Designing a nanobody against holo-[acyl-carrier-protein] synthase

The target is holo-[acyl-carrier-protein] synthase from Proteocatella, possibly a single domain of it.

Target sequence: MAVFGVGTDIIEIERISDILSRGDRFLDRVLTANEREYLRERGMKHESVASMWCAKEAVAKALGTGIRGFEMKDIEIIHDDLGKPAVLLHSGASETAERLGAGSILLSISHCRQYAVAMCVIEKREGAL

Starting nanobody: QVQLQESGGGLVQAGGSLRLSCAASGTNVRINYVGWYRQAPGKEREFVAAIYGRGTTNYADSVKGRFTISRDNAKNTVYLQMNSLKPEDTAVYYCAVLDLNAWNINRPAYWGQGTQVTVSS

The site spans the target's strands around I78, L88 and I105, an acidic turn at D80 and D81, and helices carrying N34 and E98. Numbering is sequential along each chain, without an antibody scheme. All structures and outcomes here are computed, and none has been checked by experiment. Each trial is compared with the template, the best design so far.

Trial 1. What does N to L at position 101, in CDR3, do?

Prediction: It is strongly deleterious. Binder N101 pairs backbones with target I105 and rests against target L106. With leucine the model cannot place the binder reliably, which the old contacts do not explain.

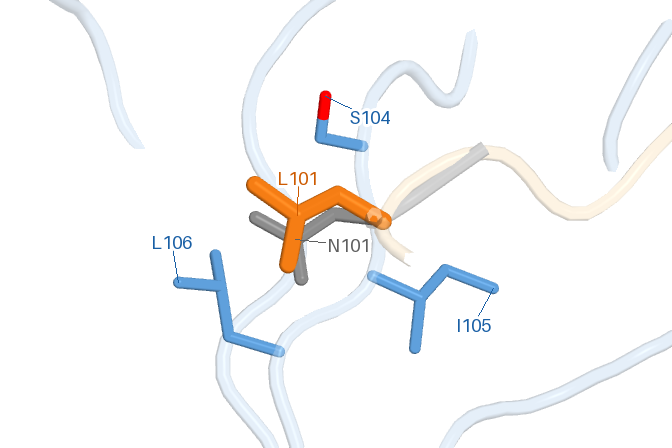
N to L at position 101 beside target S104, I105 and L106, with the old side chain gray, the new orange and the target blue. The close-ups each come from a single predicted structure, whose polar contacts are dashed; only those that persist from model to model count as bonds in the text.

Trial 2. How does R to Y at position 30, in CDR1, fare?

Prediction: The mutation is beneficial and enters the template. Binder R30's salt bridge to target D80 goes, and tyrosine finds no lasting partner. Elsewhere, binder T56 replaces Y52 in hydrogen bonding to target N34, binder N101 reaches target S104, and binder R71 loses target D81. The benefit may be indirect.

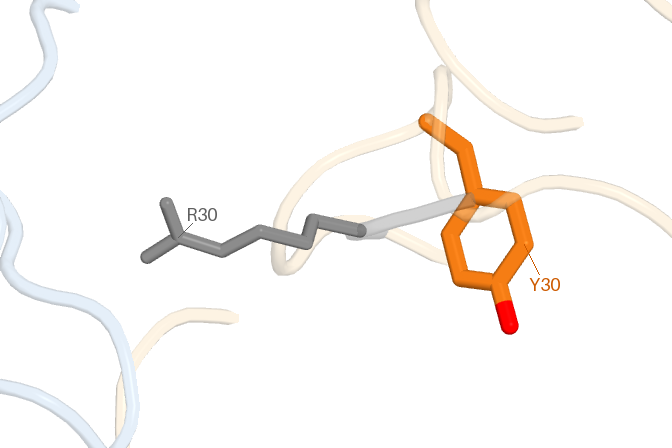
R to Y at position 30, the old binder overlaid on the new pose, with no target residue near enough to draw.

Trial 3. What follows from W to L at position 103, in CDR3?

Prediction: The binder is much less likely to bind, by the model. Its W103 lies against target L89, S94, A97, E98, A102 and I105, hydrogen bonding to the backbones of L89 and G103. Leucine gives no dependable complex, probably because it is smaller and lacks the ring NH.

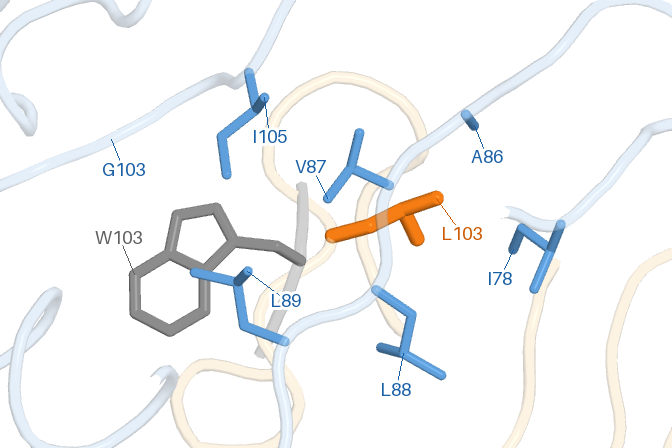
W to L at position 103, with target I78, L88, L89, G103 and I105.

Trial 4. What about Y to N at position 52, in CDR2?

Prediction: This is strongly deleterious. Binder Y52 covers target I78 and L88, whereas asparagine leaves the binder's placement uncertain. A short polar side chain seems a poor cover for this hydrophobic patch.

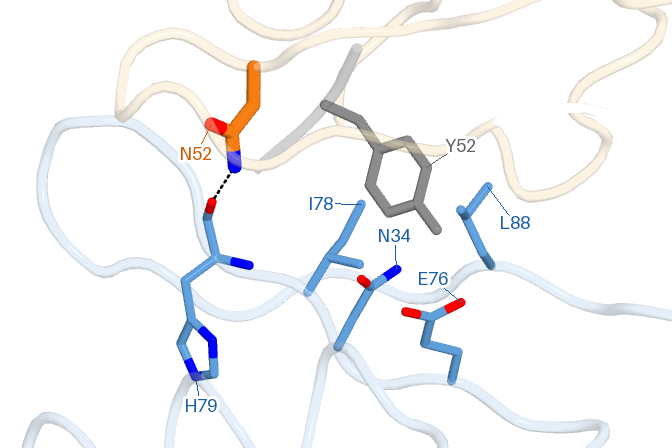
Y to N at position 52, with target N34, E76, I78 and L88.

Trial 5. How does A to Y at position 102, in CDR3, turn out?

Prediction: Binding becomes far less likely. Binder A102 only grazes target V87 and L88, and tyrosine yields no reliable arrangement. There may be little room beside the binder's W103.

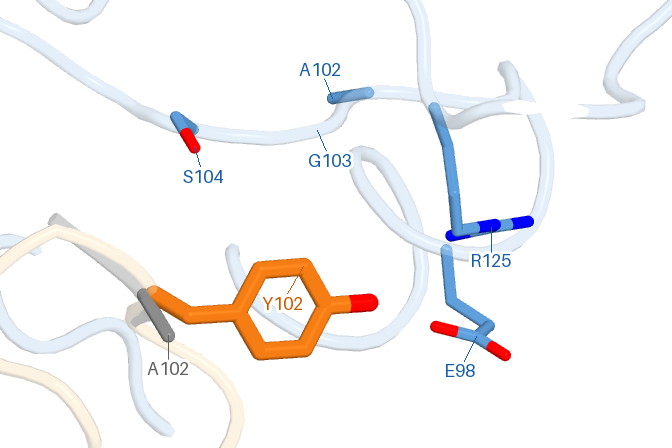
A to Y at position 102, with target E98, G103, S104 and R125.

Trial 6. What does W to I at position 103 do?

Prediction: It is strongly deleterious. Tryptophan's contacts between the target's strands and helix give way to an uncertain complex, as with leucine. Hydrophobicity alone appears insufficient here.

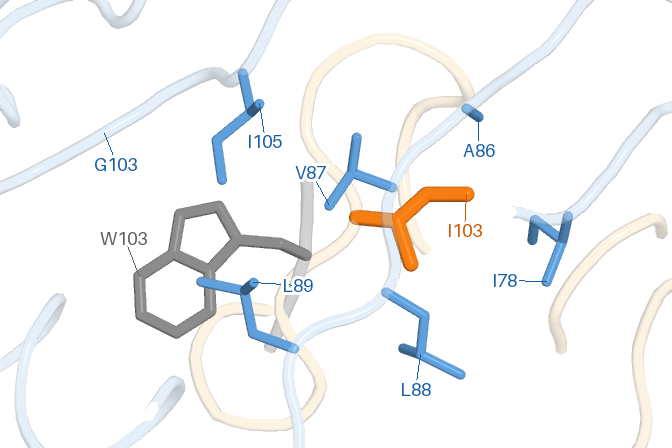
W to I at position 103, with target I78, L88, L89, G103 and I105.

Trial 7. What comes of T to I at position 57, in CDR2?

Prediction: The binder is more likely to bind, and the template takes the mutation. Binder T57 has no stable contact, while I57 hydrogen bonds through the backbone to target N34, suggesting a repositioned loop. Binder Y52 shifts from target L88 toward H79 and D80, and binder Y33 takes over L88. Binder R54 leaves target Y38, and binder T56 loses its bond to N34.

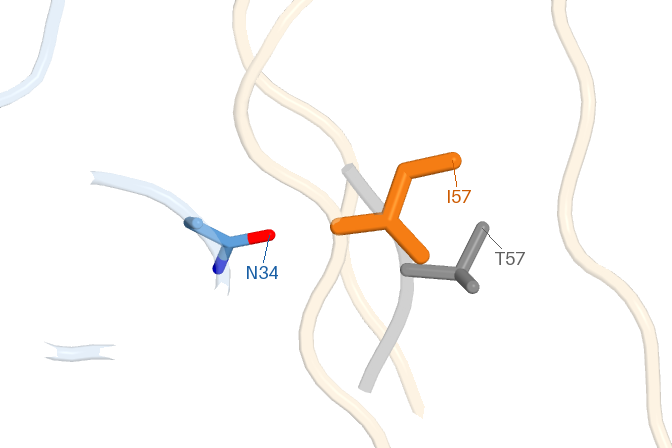
T to I at position 57, beside target N34.

Trial 8. What happens with Y to F at position 52, L to A at 100, N to G at 101 and W to A at 103?

Prediction: The set is strongly deleterious, with no trustworthy complex. It removes binder Y52's hydroxyl and trims the CDR3 side chains facing target L89, S104 and L106. Losing tryptophan is a plausible cause, but no mutation is isolated.

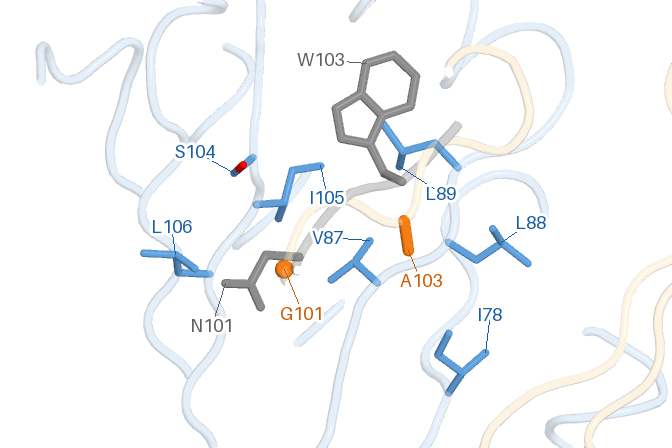
W to A at position 103 and N to G at 101, with target L88, L89, S104, I105 and L106.

Trial 9. How does N to H at position 58, in CDR2, fare?

Prediction: It is beneficial and joins the template. Binder N58 hydrogen bonds to target N34, whereas histidine bonds to target E76. That acidic residue may be the better partner for a ring NH.

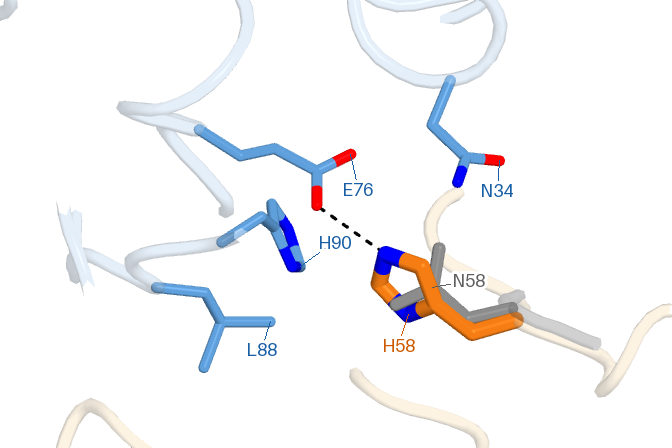
N to H at position 58, with target N34, E76, L88 and H90.

Trial 10. What about T to L at position 56, in CDR2?

Prediction: The binder is much less likely to bind. Leucine keeps threonine's contact with target I78 and adds target N34. However, binder Y33 loses target L88, and binder Y52 loses target H79 and D80. The extra bulk may push these rings away.

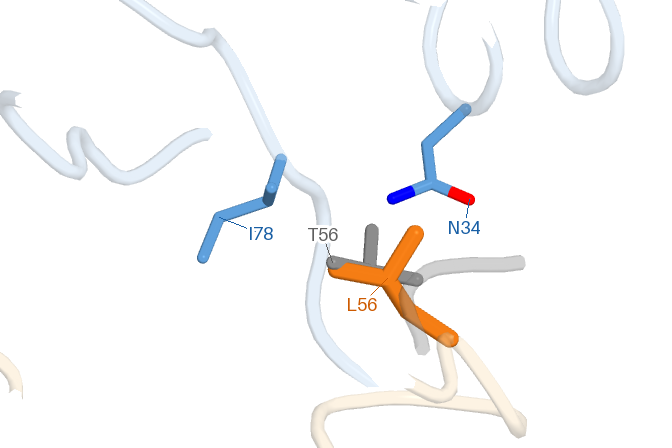
T to L at position 56, beside target N34 and I78.

Trial 11. What follows from Y to R at position 30, I to T at 31, G to H at 55 and D to E at 99?

Prediction: Together they are beneficial and form the new template. Binder residues 30, 31 and 55 previously only brush the target. Now R30 forms a salt bridge and backbone bond with target D81, and T31 nestles against target D80 and L82. Binder H55 lies along target E37, Y38 and E41, hydrogen bonding to E41.

Binder position 99 has no lasting contact either way. Binder T56 and H58 gain target N34, while binder R54 loses a backbone bond to target D81. No single mutation can take the credit.

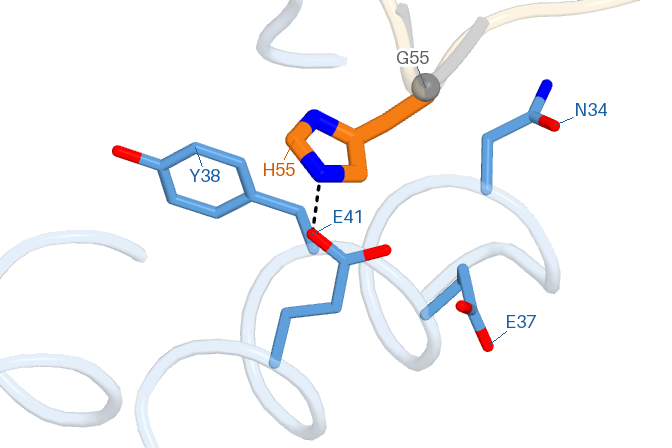
G to H at position 55, with target N34, E37, Y38 and E41.

Trial 12. What happens with Y to F at position 52, H to N at 58, L to Q at 98 and W to A at 103?

Prediction: The combination is strongly deleterious. Binder F52 keeps tyrosine's contacts and adds target A86, but N58 gives up target E76, and Q98 loses a faint touch on target L88. Binder A103 merely skims target S104, and CDR1 loosens from the acidic turn. The vacated tryptophan site is a likely contributor.

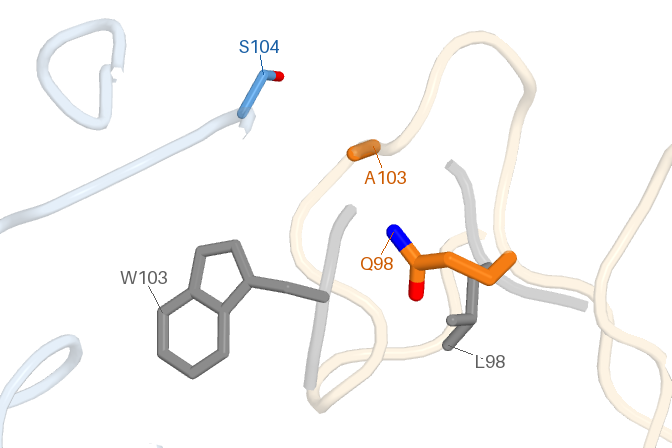
W to A at position 103 and L to Q at 98 near target S104, the old binder overlaid on the new pose.

Trial 13. What does H to F at position 55 do?

Prediction: It is neutral, so the template keeps histidine. Phenylalanine covers the same target E37, Y38 and E41 without the hydrogen bond, which suggests that bond is dispensable.

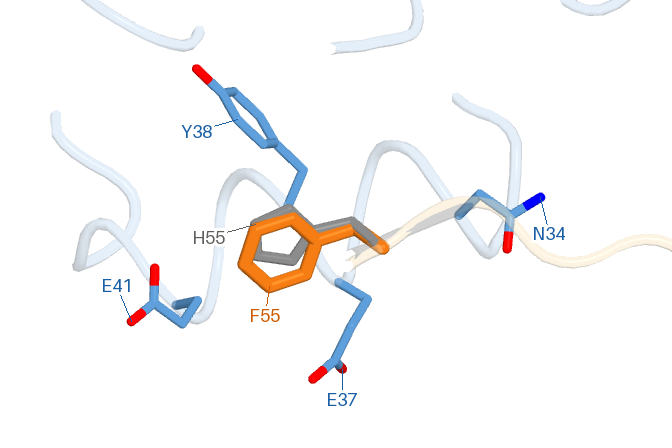
H to F at position 55, with target N34, E37, Y38 and E41.

Trial 14. How does N to Y at position 101 turn out?

Prediction: The binder is about as likely to bind, and asparagine stays. Tyrosine preserves the contacts with target S104 and L106 and the backbone pairing with target I105. Size alone therefore seems not to explain leucine's result, though that arose in an earlier template.

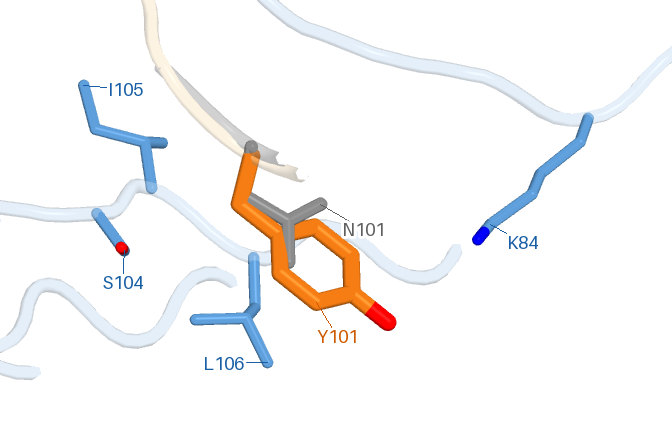
N to Y at position 101, with target K84, S104, I105 and L106.

Trial 15. What comes of G to D at position 53, in CDR2?

Prediction: It is strongly deleterious. Binder G53 sits lightly against target H79, D80 and D81, and aspartate brings negative charge close to D81. Binder R30 loses its backbone bond there, and binder T31 leaves target D80 and L82. Repulsion or crowding probably outweighs a new salt bridge from binder R54 to target E41.

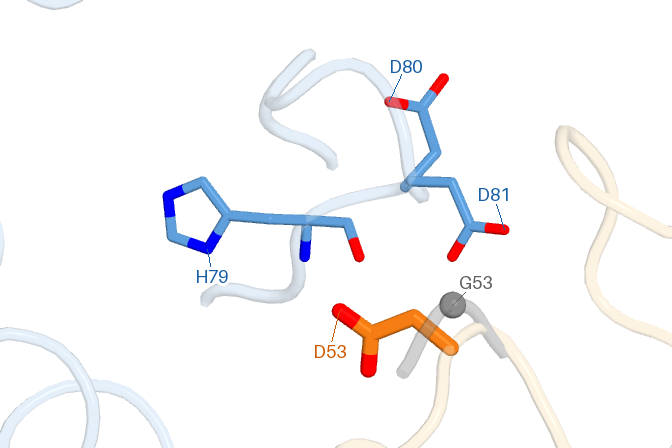
G to D at position 53, with target H79, D80 and D81.

Trial 16. What about Y to F at position 52, H to N at 58, N to F at 101 and R to N at 107?

Prediction: The set is deleterious. Binder F52 and F101 retain the old contacts, with F52 adding target A86 and binder W103 adding target L88. Binder N58 loses target E76, while N107 sheds both a salt bridge to target E98 and an unfavorable approach to target R125. The lost polar bonds may be responsible, but neither is isolated here.

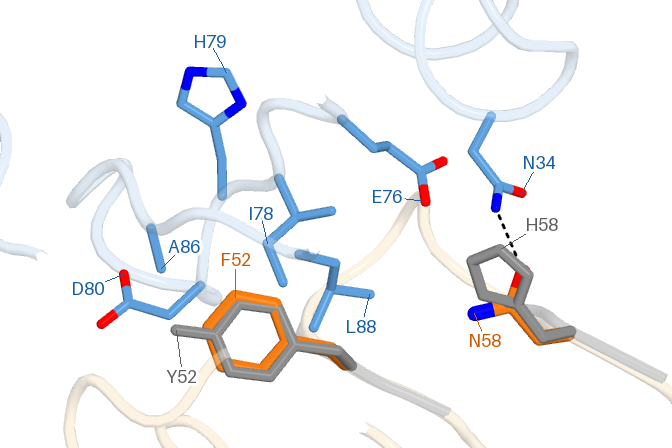
Y to F at position 52 and H to N at 58, with target N34, E76, I78 and A86.

The best design is the template from trial 11, which is far more likely to bind than the start, by the model. It carries T31, H55, I57, H58 and E99, with position 30 back to arginine.

Final nanobody: QVQLQESGGGLVQAGGSLRLSCAASGTNVRTNYVGWYRQAPGKEREFVAAIYGRHTIHYADSVKGRFTISRDNAKNTVYLQMNSLKPEDTAVYYCAVLELNAWNINRPAYWGQGTQVTVSS

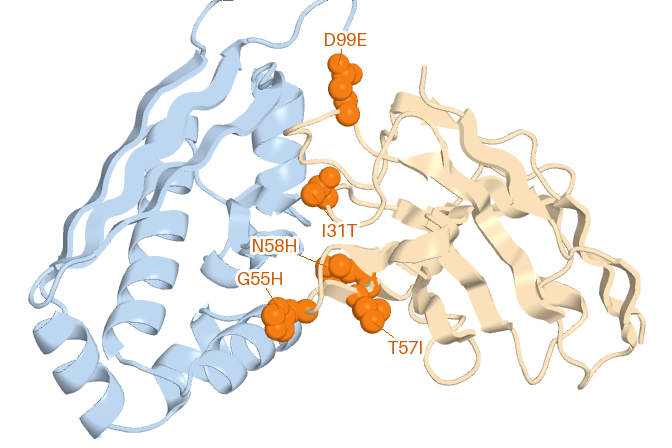
The final complex, target pale blue and binder pale orange, with side chains that differ from the start as orange spheres.

The predictions favor a binder built around W103, set between the target's strands and helix, and an aromatic residue at 52 over target I78. They favor backbone pairing from binder position 101, with asparagine or tyrosine, and isoleucine at 57. Histidine suits binder position 58, facing target E76, and either histidine or phenylalanine suits 55. Binder R30 and T31 at the acidic turn, and R107 at target E98, have support only from combined mutations.

On the binder, the predictions argue against shrinking W103, asparagine at 52, leucine at 56 or 101, tyrosine at 102, and aspartate at 53 beside the target's acidic turn.